A minibinder for a DUF4279 domain-containing protein

The surface our binder covers has two parts: a sheet of strands, where hydrophobic side chains lie among charged ones, and a neighboring loop rich in threonine and arginine. It belongs to a DUF4279 domain-containing protein from unclassified Candidatus Rokubacteria. All the structures and binding effects here are computed, and none has been measured.

The target sequence is: MERYTLDLLIDHPDMSPDTITRRLGLAPQYSWARGEPRRTPAGTRLGGVRRETMWRHVIRKKGRRNFFGGLREFVTRLRRKRDFLAQLTSGGGRVTLIVNLPGDVNMGDVLEPQTLRLLSELGMELGVEVFPKMR

Our 71-residue starting binder is: MTKEEFLKKIDRLMEILKDSPEAQKALKLLKKGKGLLEAFSILVDIIEKRRKFGKPYDLLEAIEKYFKENQ

Backbone model:
């Protein structure tokens, strides 16, 4: 059972998703290149083409409640990719780390100043998404 | 998956996208099994524009697979 997940989401006007995979050393759950045919998540062609590159890597966390601690651990490992992340953002890309929380349990944590500085250093956006309880 | 599970996934997307009348119309079509390609095209555009590639994207994938399994 997952307690939370982290999504590393990258958009870029034209960098190939294979380059992102290679430079980060992380396999994406979903990706496409600008110019590829538009498709549903299950692969059905929709007409038109992708307007930009998208790349999404998912980290699933089980039995853990300190989600900003897990985020810090992951972002700390990305420091070695600082120059590439800077290349992404200077080229018009966006690098976003999203914490996905269940809405049916008490999930609280503290975002420490050192974690904030690290996100800022790497040019990363932070998102938090809470999924409400479904009846 | 069952029809009950399918409807619950539709309801989850309706809640996530409750501020989009266009998404509500598309999801209602999916509940009726009508206009599937148009509904998916609309929902994909909305989800991607909002950059909701996590759970909402996973839900949409599961919903489409339901239709493929029951064709």
């Amino acid at each position: 059972m997952e307690r939370y997940t982290l999504d590393l989401l990258i958009d870029h006007p034209d960098m190939s998703p294979d380059t992102i995979t290679r430079r980060l050393g992380l396999a994406p759950q979903y990706s496409w290149a600008r110019g590829e045919p538009r498709r549903t998540p299950a692969g059905t062609r929709l007409g038109g083409v992708r307007r930009e590159t998208m790349w999404r890597h998912v980290i699933r966390k089980k039995g853990r409640r300190n989600f900003f601690g897990g985020l810090r651990e992951f972002v700390t490992r990305l420091r070695r990719k600082r120059d590439f992340l800077a290349q992404l953002t200077s080229g018009g890309g966006r690098v976003t780390l999203i914490v996905n929380l269940p809405g049916d349990v008490n999930m609280g944590d503290v975002l420490e100043p050192q974690t904030l500085r690290l996100l800022s250093e790497l040019g990363m956006e932070l998102g938090v998404e809470v999924f409400p309880k479904m009846r | 998956m069952t029809k009950e599970e399918f409807l619950k996934k539709i309801d989850r997307l309706m809640e996530i996208l409750k501020d989009s009348p266009e998404a509500q119309k598309a999801l209602k079509l999916l509940k009726k099994g009508k206009g599937l390609l148009e509904a998916f095209s609309i929902l994909v555009d909305i989800i991607e524009k909002r950059r909701k590639f996590g759970k909402p994207y996973d839900l949409l994938e599961a919903i489409e697979k339901y239709f493929k399994e029951n064709q």

The binder meets this surface mainly with its third and fourth helices and the loop connecting them.

We begin with valine in place of Ile16, in the first helix, and methionine in place of Phe53, in the connecting loop. Ile16 touches target Phe131, and Phe53 rests on target Leu9, Trp32 and Met54. After these changes, the binder is predicted to bind as before. Valine keeps its contact and methionine loses only Leu9, so similar hydrophobic residues seem tolerated. Only improvements are carried forward, so these are set aside.

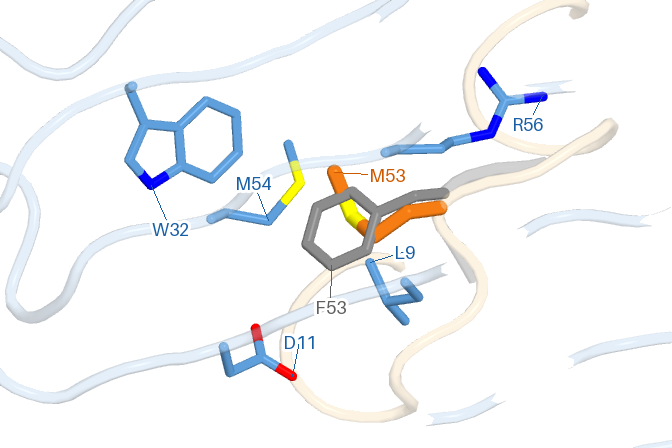
Methionine in place of Phe53 near target Leu9, Trp32 and Met54, with the old side chain gray, the new one orange and target residues blue. Only one of the repeated predictions is pictured each time, with dashes for its possible hydrogen bonds; some don't hold up in repeat predictions, and the text doesn't count them.

Next is phenylalanine in place of Tyr57, whose ring reaches from the fourth helix to target Tyr30, Trp32 and Pro41. This change yields a binder computed to match the starting design. The new ring has the same partners, which suggests the hydroxyl adds little.

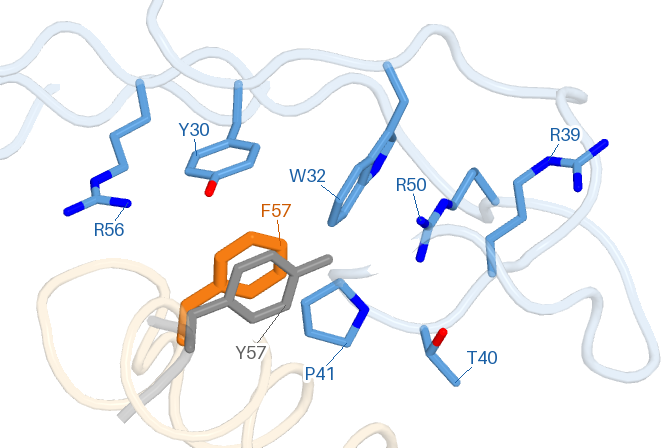
Phenylalanine in place of Tyr57, among target Tyr30, Trp32 and Pro41.

Now take tyrosine in place of Gly54 and threonine in place of Glu64. The loop glycine grazes target Asp7 and Arg56, while Glu64, in the fourth helix, hydrogen-bonds to target Thr40 and Thr44. This variant is expected to bind far less avidly. No reliable bound arrangement emerges, so contacts cannot tell us which change is responsible.

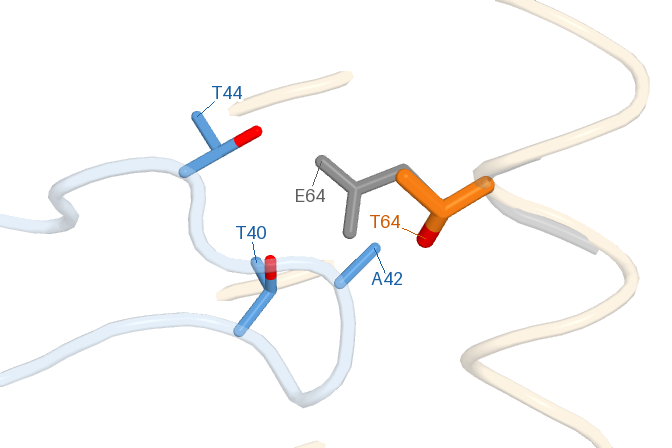
Threonine in place of Glu64, overlaid on the earlier design's pose beside target Thr40, Ala42 and Thr44.

Where the fourth helix begins, we have proline in place of Lys55 and alanine in place of Pro56. Both old residues lean on target Phe131. After these changes, the binder is predicted to bind tighter, and it becomes the best design so far. Pro55 contacts target Asn100 as well as Phe131, which Ala56 only brushes. Moving the proline may brace the helix's start in a better position, though neither change is tested alone.

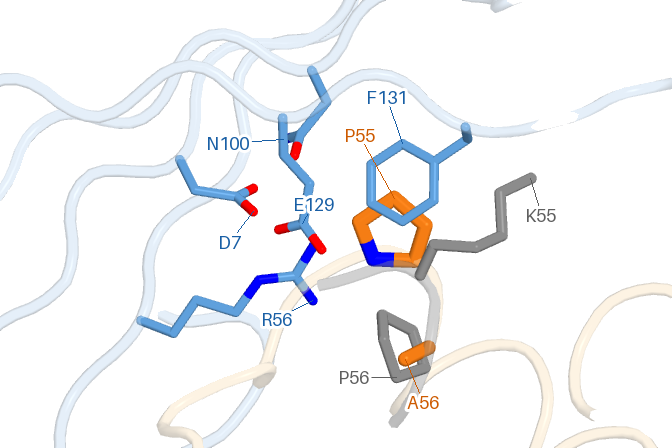
Proline in place of Lys55 and alanine in place of Pro56, near target Asn100 and Phe131.

Onto that design go tryptophan in place of Glu48 and lysine in place of Arg51. Glu48, in the third helix, touches target Trp32 and pairs with target Arg50. Arg51, in the loop, forms a salt bridge with target Asp11, hydrogen-bonds to target Thr96 and lies against target Leu9 and Arg94. Together the changes yield a looser predicted binder. Tryptophan shifts to target Asp11, Glu52 and Met54, while lysine is left only with the like charge of target Arg94 nearby. The lost salt bridges probably matter.

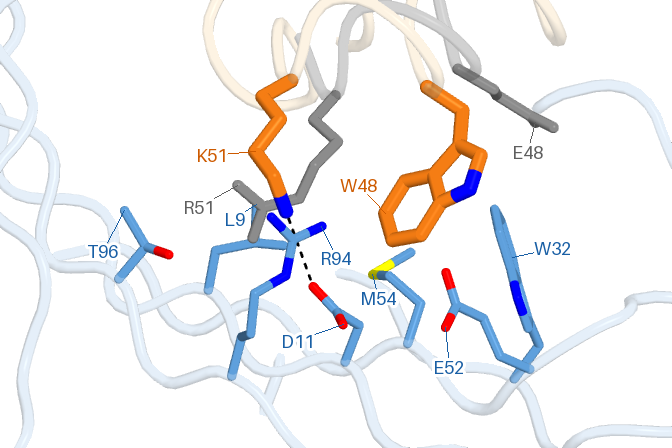
Tryptophan in place of Glu48 and lysine in place of Arg51, near target Asp11, Trp32 and Arg94.

Consider threonine in place of Arg51, that same partner of target Asp11 and Thr96. This variant is expected to bind less avidly than the best design so far. Threonine merely skims target Ile98, and the binder's Lys52 and Phe53 lose contacts too. Arginine's long, charged side chain appears to anchor the whole loop.

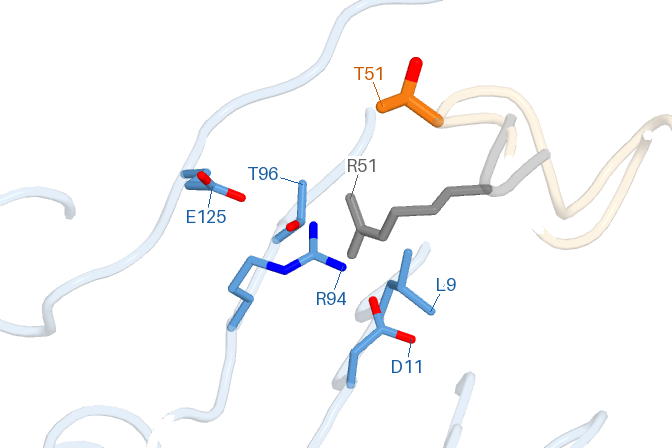
Threonine in place of Arg51, near target Leu9, Asp11 and Thr96.

In the third helix comes phenylalanine in place of Val44, which touches target Thr40 and Leu46. After this change, modelled binding stays about the same. The ring also reaches target Pro41, but the binder's Glu48 and Tyr57 leave target Trp32, so gain and loss may cancel.

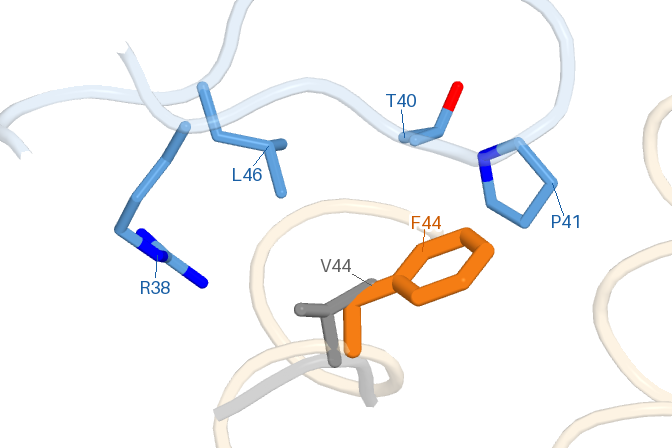
Phenylalanine in place of Val44, beside target Thr40, Pro41 and Leu46.

Then we have glutamine in place of Gly54, which sits lightly against target Asp7 and Arg56. The change yields a binder predicted to hold more loosely. Glutamine hydrogen-bonds to target Arg56, yet the binder's Phe53 leaves target Leu9 and Trp32, and its Lys52 loses a salt bridge to target Glu129. A side chain here seems to displace its neighbors.

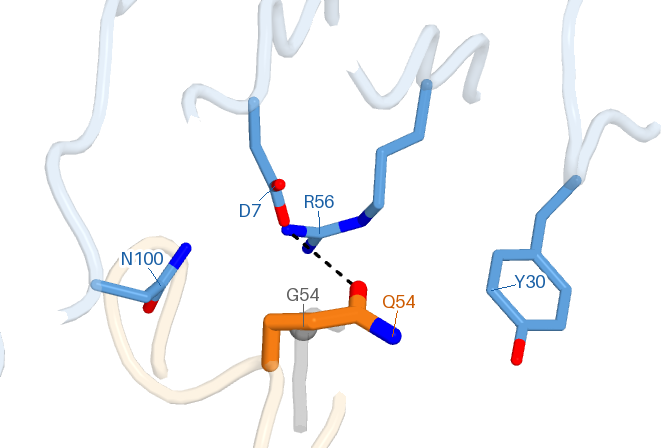
Glutamine in place of Gly54, near target Asp7 and Arg56.

Along the fourth helix, take aspartate in place of Glu61 and arginine in place of Lys65. Glu61 hydrogen-bonds to target Tyr30 and touches target Pro41 and Ala42, the last of which Lys65 just reaches. This variant is expected to bind about as well as the best design so far. Aspartate keeps the hydrogen bond and arginine takes over the Ala42 contact, apparently an even trade.

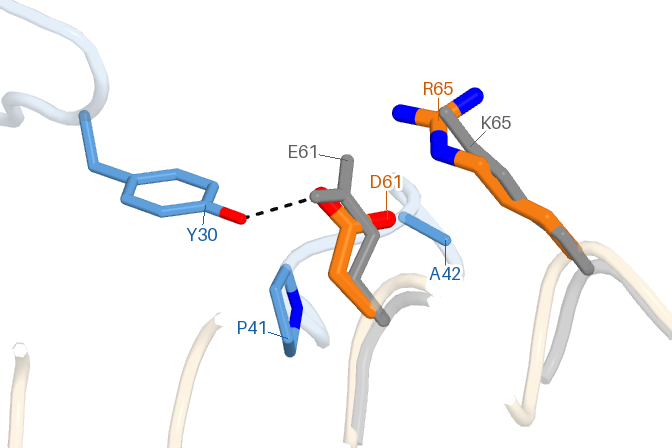
Aspartate in place of Glu61 and arginine in place of Lys65, beside target Tyr30, Pro41 and Ala42.

Back in the loop, we have proline in place of Arg51 and isoleucine in place of Lys52. The old residues pair with target Asp11 and Glu129, respectively. After these changes, the binder is predicted to bind more loosely. Both newcomers make only glancing contact, and the binder's Phe53 slips off target Leu9, consistent again with Arg51 serving as an anchor.

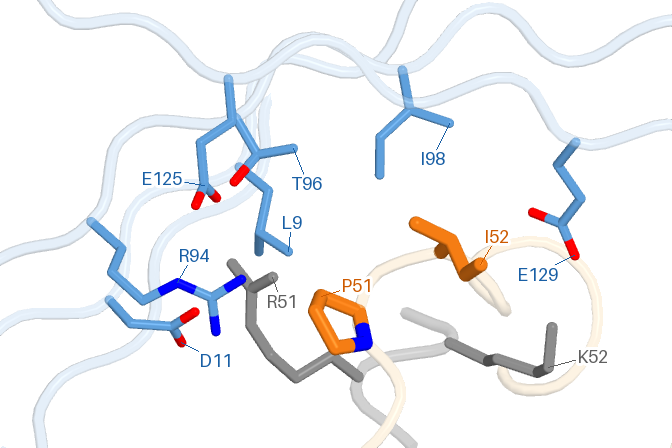
Proline in place of Arg51 and isoleucine in place of Lys52, near target Asp11, Ile98 and Glu129.

Now comes glycine in place of Lys52, the partner of target Glu129, with leucine in place of Ala56, at the edge of target Phe131. These changes yield a binder computed to be equivalent to the best design so far. The salt bridge disappears while leucine settles against Phe131. Either that bridge is dispensable or the new packing compensates.

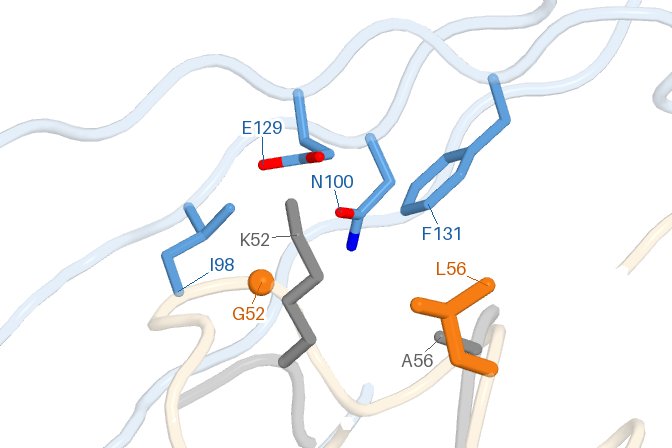
Glycine in place of Lys52 and leucine in place of Ala56, near target Glu129 and Phe131.

Next is valine in place of Gly54, close to target Asp7 and Arg56. This variant is expected to bind less avidly. Valine presses on both, and on target Val58, but the binder's Lys52 and Phe53 lose the same partners as with glutamine. The loop probably needs glycine's small size or backbone freedom.

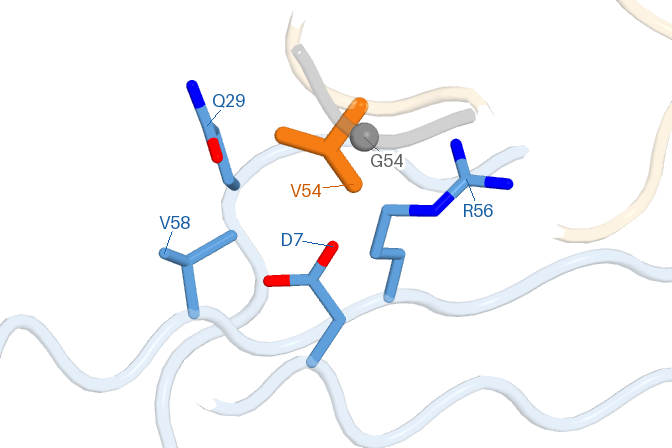
Valine in place of Gly54, near target Asp7, Arg56 and Val58.

Take leucine in place of Lys8, a first-helix residue with no lasting target contact, and threonine in place of Glu64, which hydrogen-bonds to target Thr40 and Thr44. After these changes, predicted binding is looser. The new threonine touches Thr40 but makes neither bond, and leucine finds no partner. The lost bonds are a plausible cause, although Leu8 may contribute.

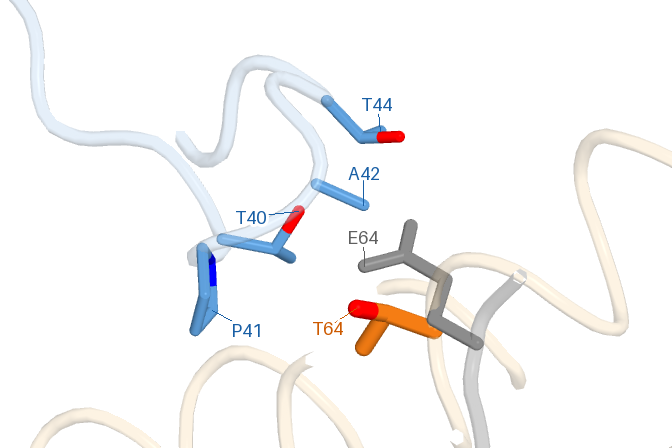
Threonine in place of Glu64, beside target Thr40, Ala42 and Thr44.

Then we have phenylalanine in place of Glu15 and tyrosine in place of Leu60. From the first and fourth helices, the old residues touch target Pro132 and Pro41, respectively. The pair yields a far looser predicted binder. There is no trustworthy model of this complex, so crowding by the larger rings is only a guess.

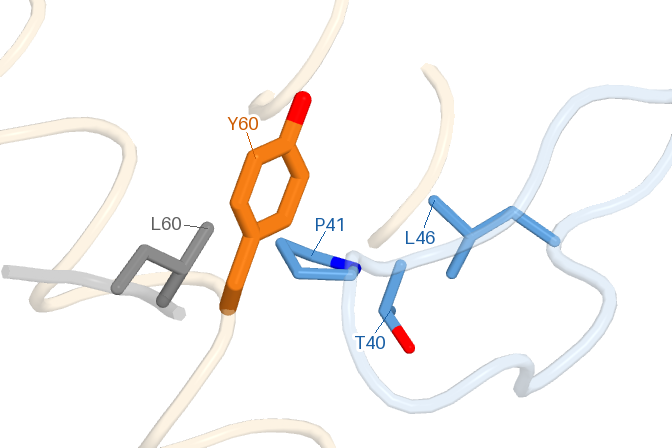
Tyrosine in place of Leu60, near target Thr40, Pro41 and Leu46.

Consider arginine in place of Glu61, which hydrogen-bonds to target Tyr30, and asparagine in place of Glu64, which bonds to target Thr40 and Thr44. This variant is expected to bind less avidly. Asparagine keeps both bonds, but arginine makes none to Tyr30, and the binder's Lys68 loses its bond to target Thr44. Those losses may explain the result, though we cannot separate the changes.

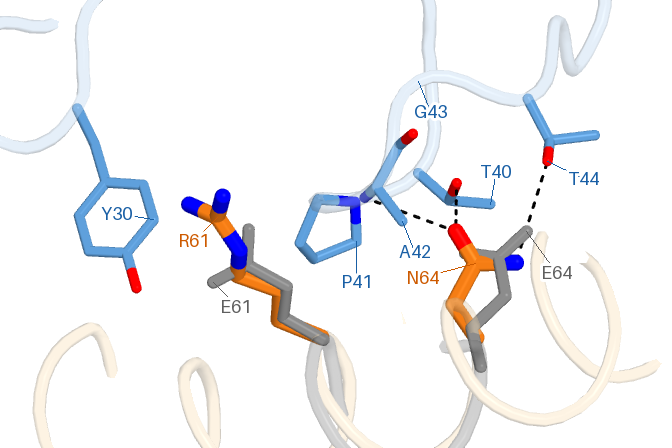
Arginine in place of Glu61 and asparagine in place of Glu64, near target Tyr30, Thr40 and Thr44.

Now we have proline in place of Val44, which lies against target Thr40 and Leu46. After this change, the binder is modelled as binding more loosely. Proline retains only Leu46, and the binder's Glu48 leaves target Trp32. Since phenylalanine is tolerated here, proline's tendency to distort a helix is a likely reason.

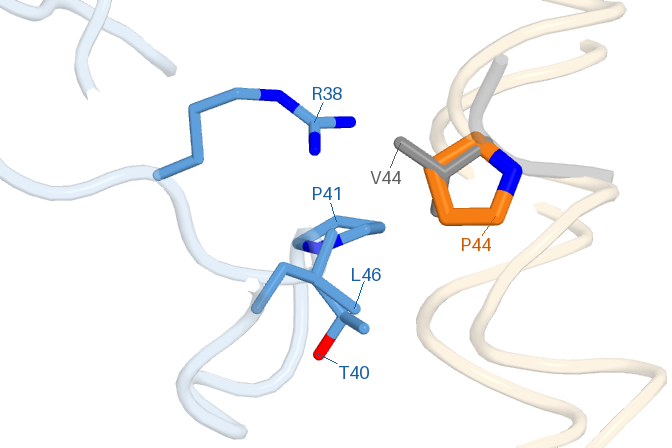
Proline in place of Val44, beside target Thr40 and Leu46.

In the first helix comes phenylalanine in place of Leu17, which has no persistent contact with the target. This change yields a tighter predicted binder and is carried forward. Phenylalanine makes no steady contact either. Elsewhere, the binder's Ile16, Phe40 and Glu48 gain target Pro132, Thr40 and Arg38, respectively, while other contacts lapse. The contacts give no clear explanation, but the ring may alter packing within the binder.

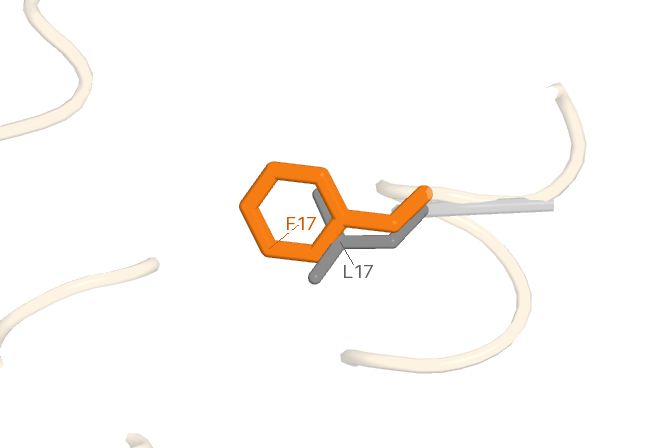
Phenylalanine in place of Leu17, with no target residue near enough to draw.

On this new design, take tyrosine in place of Phe40, a third-helix residue resting on target Thr40. The variant is expected to bind less avidly than the best design so far. Tyrosine keeps that contact, though the binder's Arg12 leaves target Met134 and its Glu64 loses a bond to the backbone of target Ala42. Perhaps the hydroxyl fits poorly, but the local contacts do not show why.

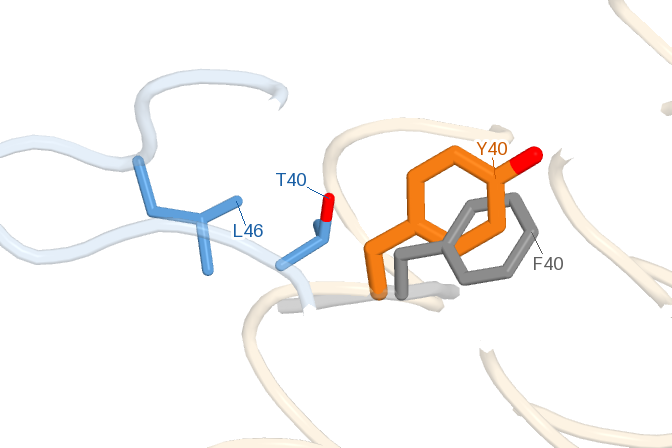
Tyrosine in place of Phe40, beside target Thr40 and Leu46.

Next come glutamine in place of Phe53, which covers target Leu9, Trp32 and Met54, and leucine in place of Pro55, which touches target Asn100 and Phe131. After these changes, the binder is predicted to bind more loosely. Of those partners, glutamine keeps only Met54 and leucine only Phe131. A polar residue probably suits the hydrophobic patch poorly, and losing proline's rigidity may add to the cost.

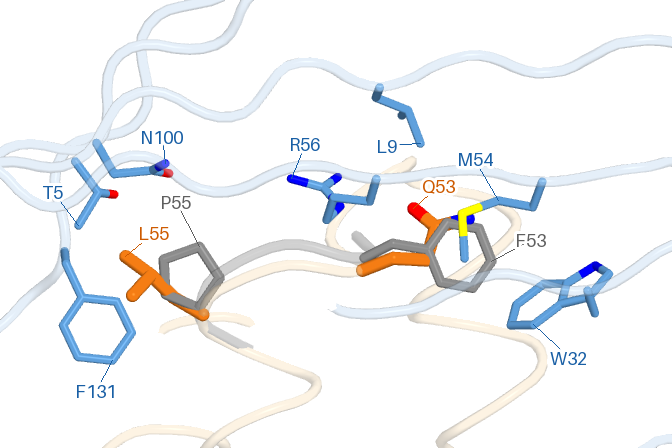
Glutamine in place of Phe53 and leucine in place of Pro55, near target Leu9, Trp32, Met54 and Phe131.

The best design overall has phenylalanine in place of Leu17, proline in place of Lys55 and alanine in place of Pro56, and it is predicted to bind far better than the start.

Its sequence is: MTKEEFLKKIDRLMEIFKDSPEAQKALKLLKKGKGLLEAFSILVDIIEKRRKFGPAYDLLEAIEKYFKENQ

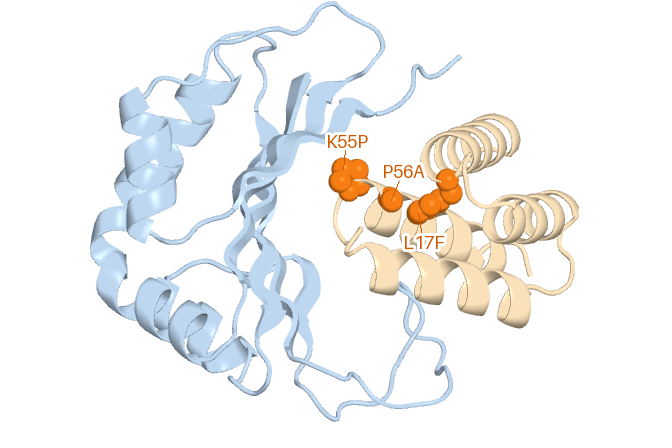
The final complex, with the target pale blue, the binder pale orange and side chains that differ from the start as orange spheres.

So what does this target want? Over its strands, the predictions favor a binder loop with arginine at 51 to reach target Asp11 and Thr96, a hydrophobic residue such as phenylalanine at 53 for the patch around target Trp32, and glycine at 54. They favor Pro55 and Ala56 together beside target Phe131, and phenylalanine at 17, outside the contact surface.

Along the target's loop and its nearby Tyr30, they favor a binder with phenylalanine at 40, valine or phenylalanine at 44, an aromatic ring at 57, an acidic residue at 61, and a side chain at 64, such as glutamate, that hydrogen-bonds to target Thr40 and Thr44.

They argue against replacing the binder's Arg51, against proline at 44 or tyrosine at 40, and against aromatic rings at 15 and 60 together. They also disfavor every side chain tried at 54, where new contacts appear to cost the neighboring residues more than they bring.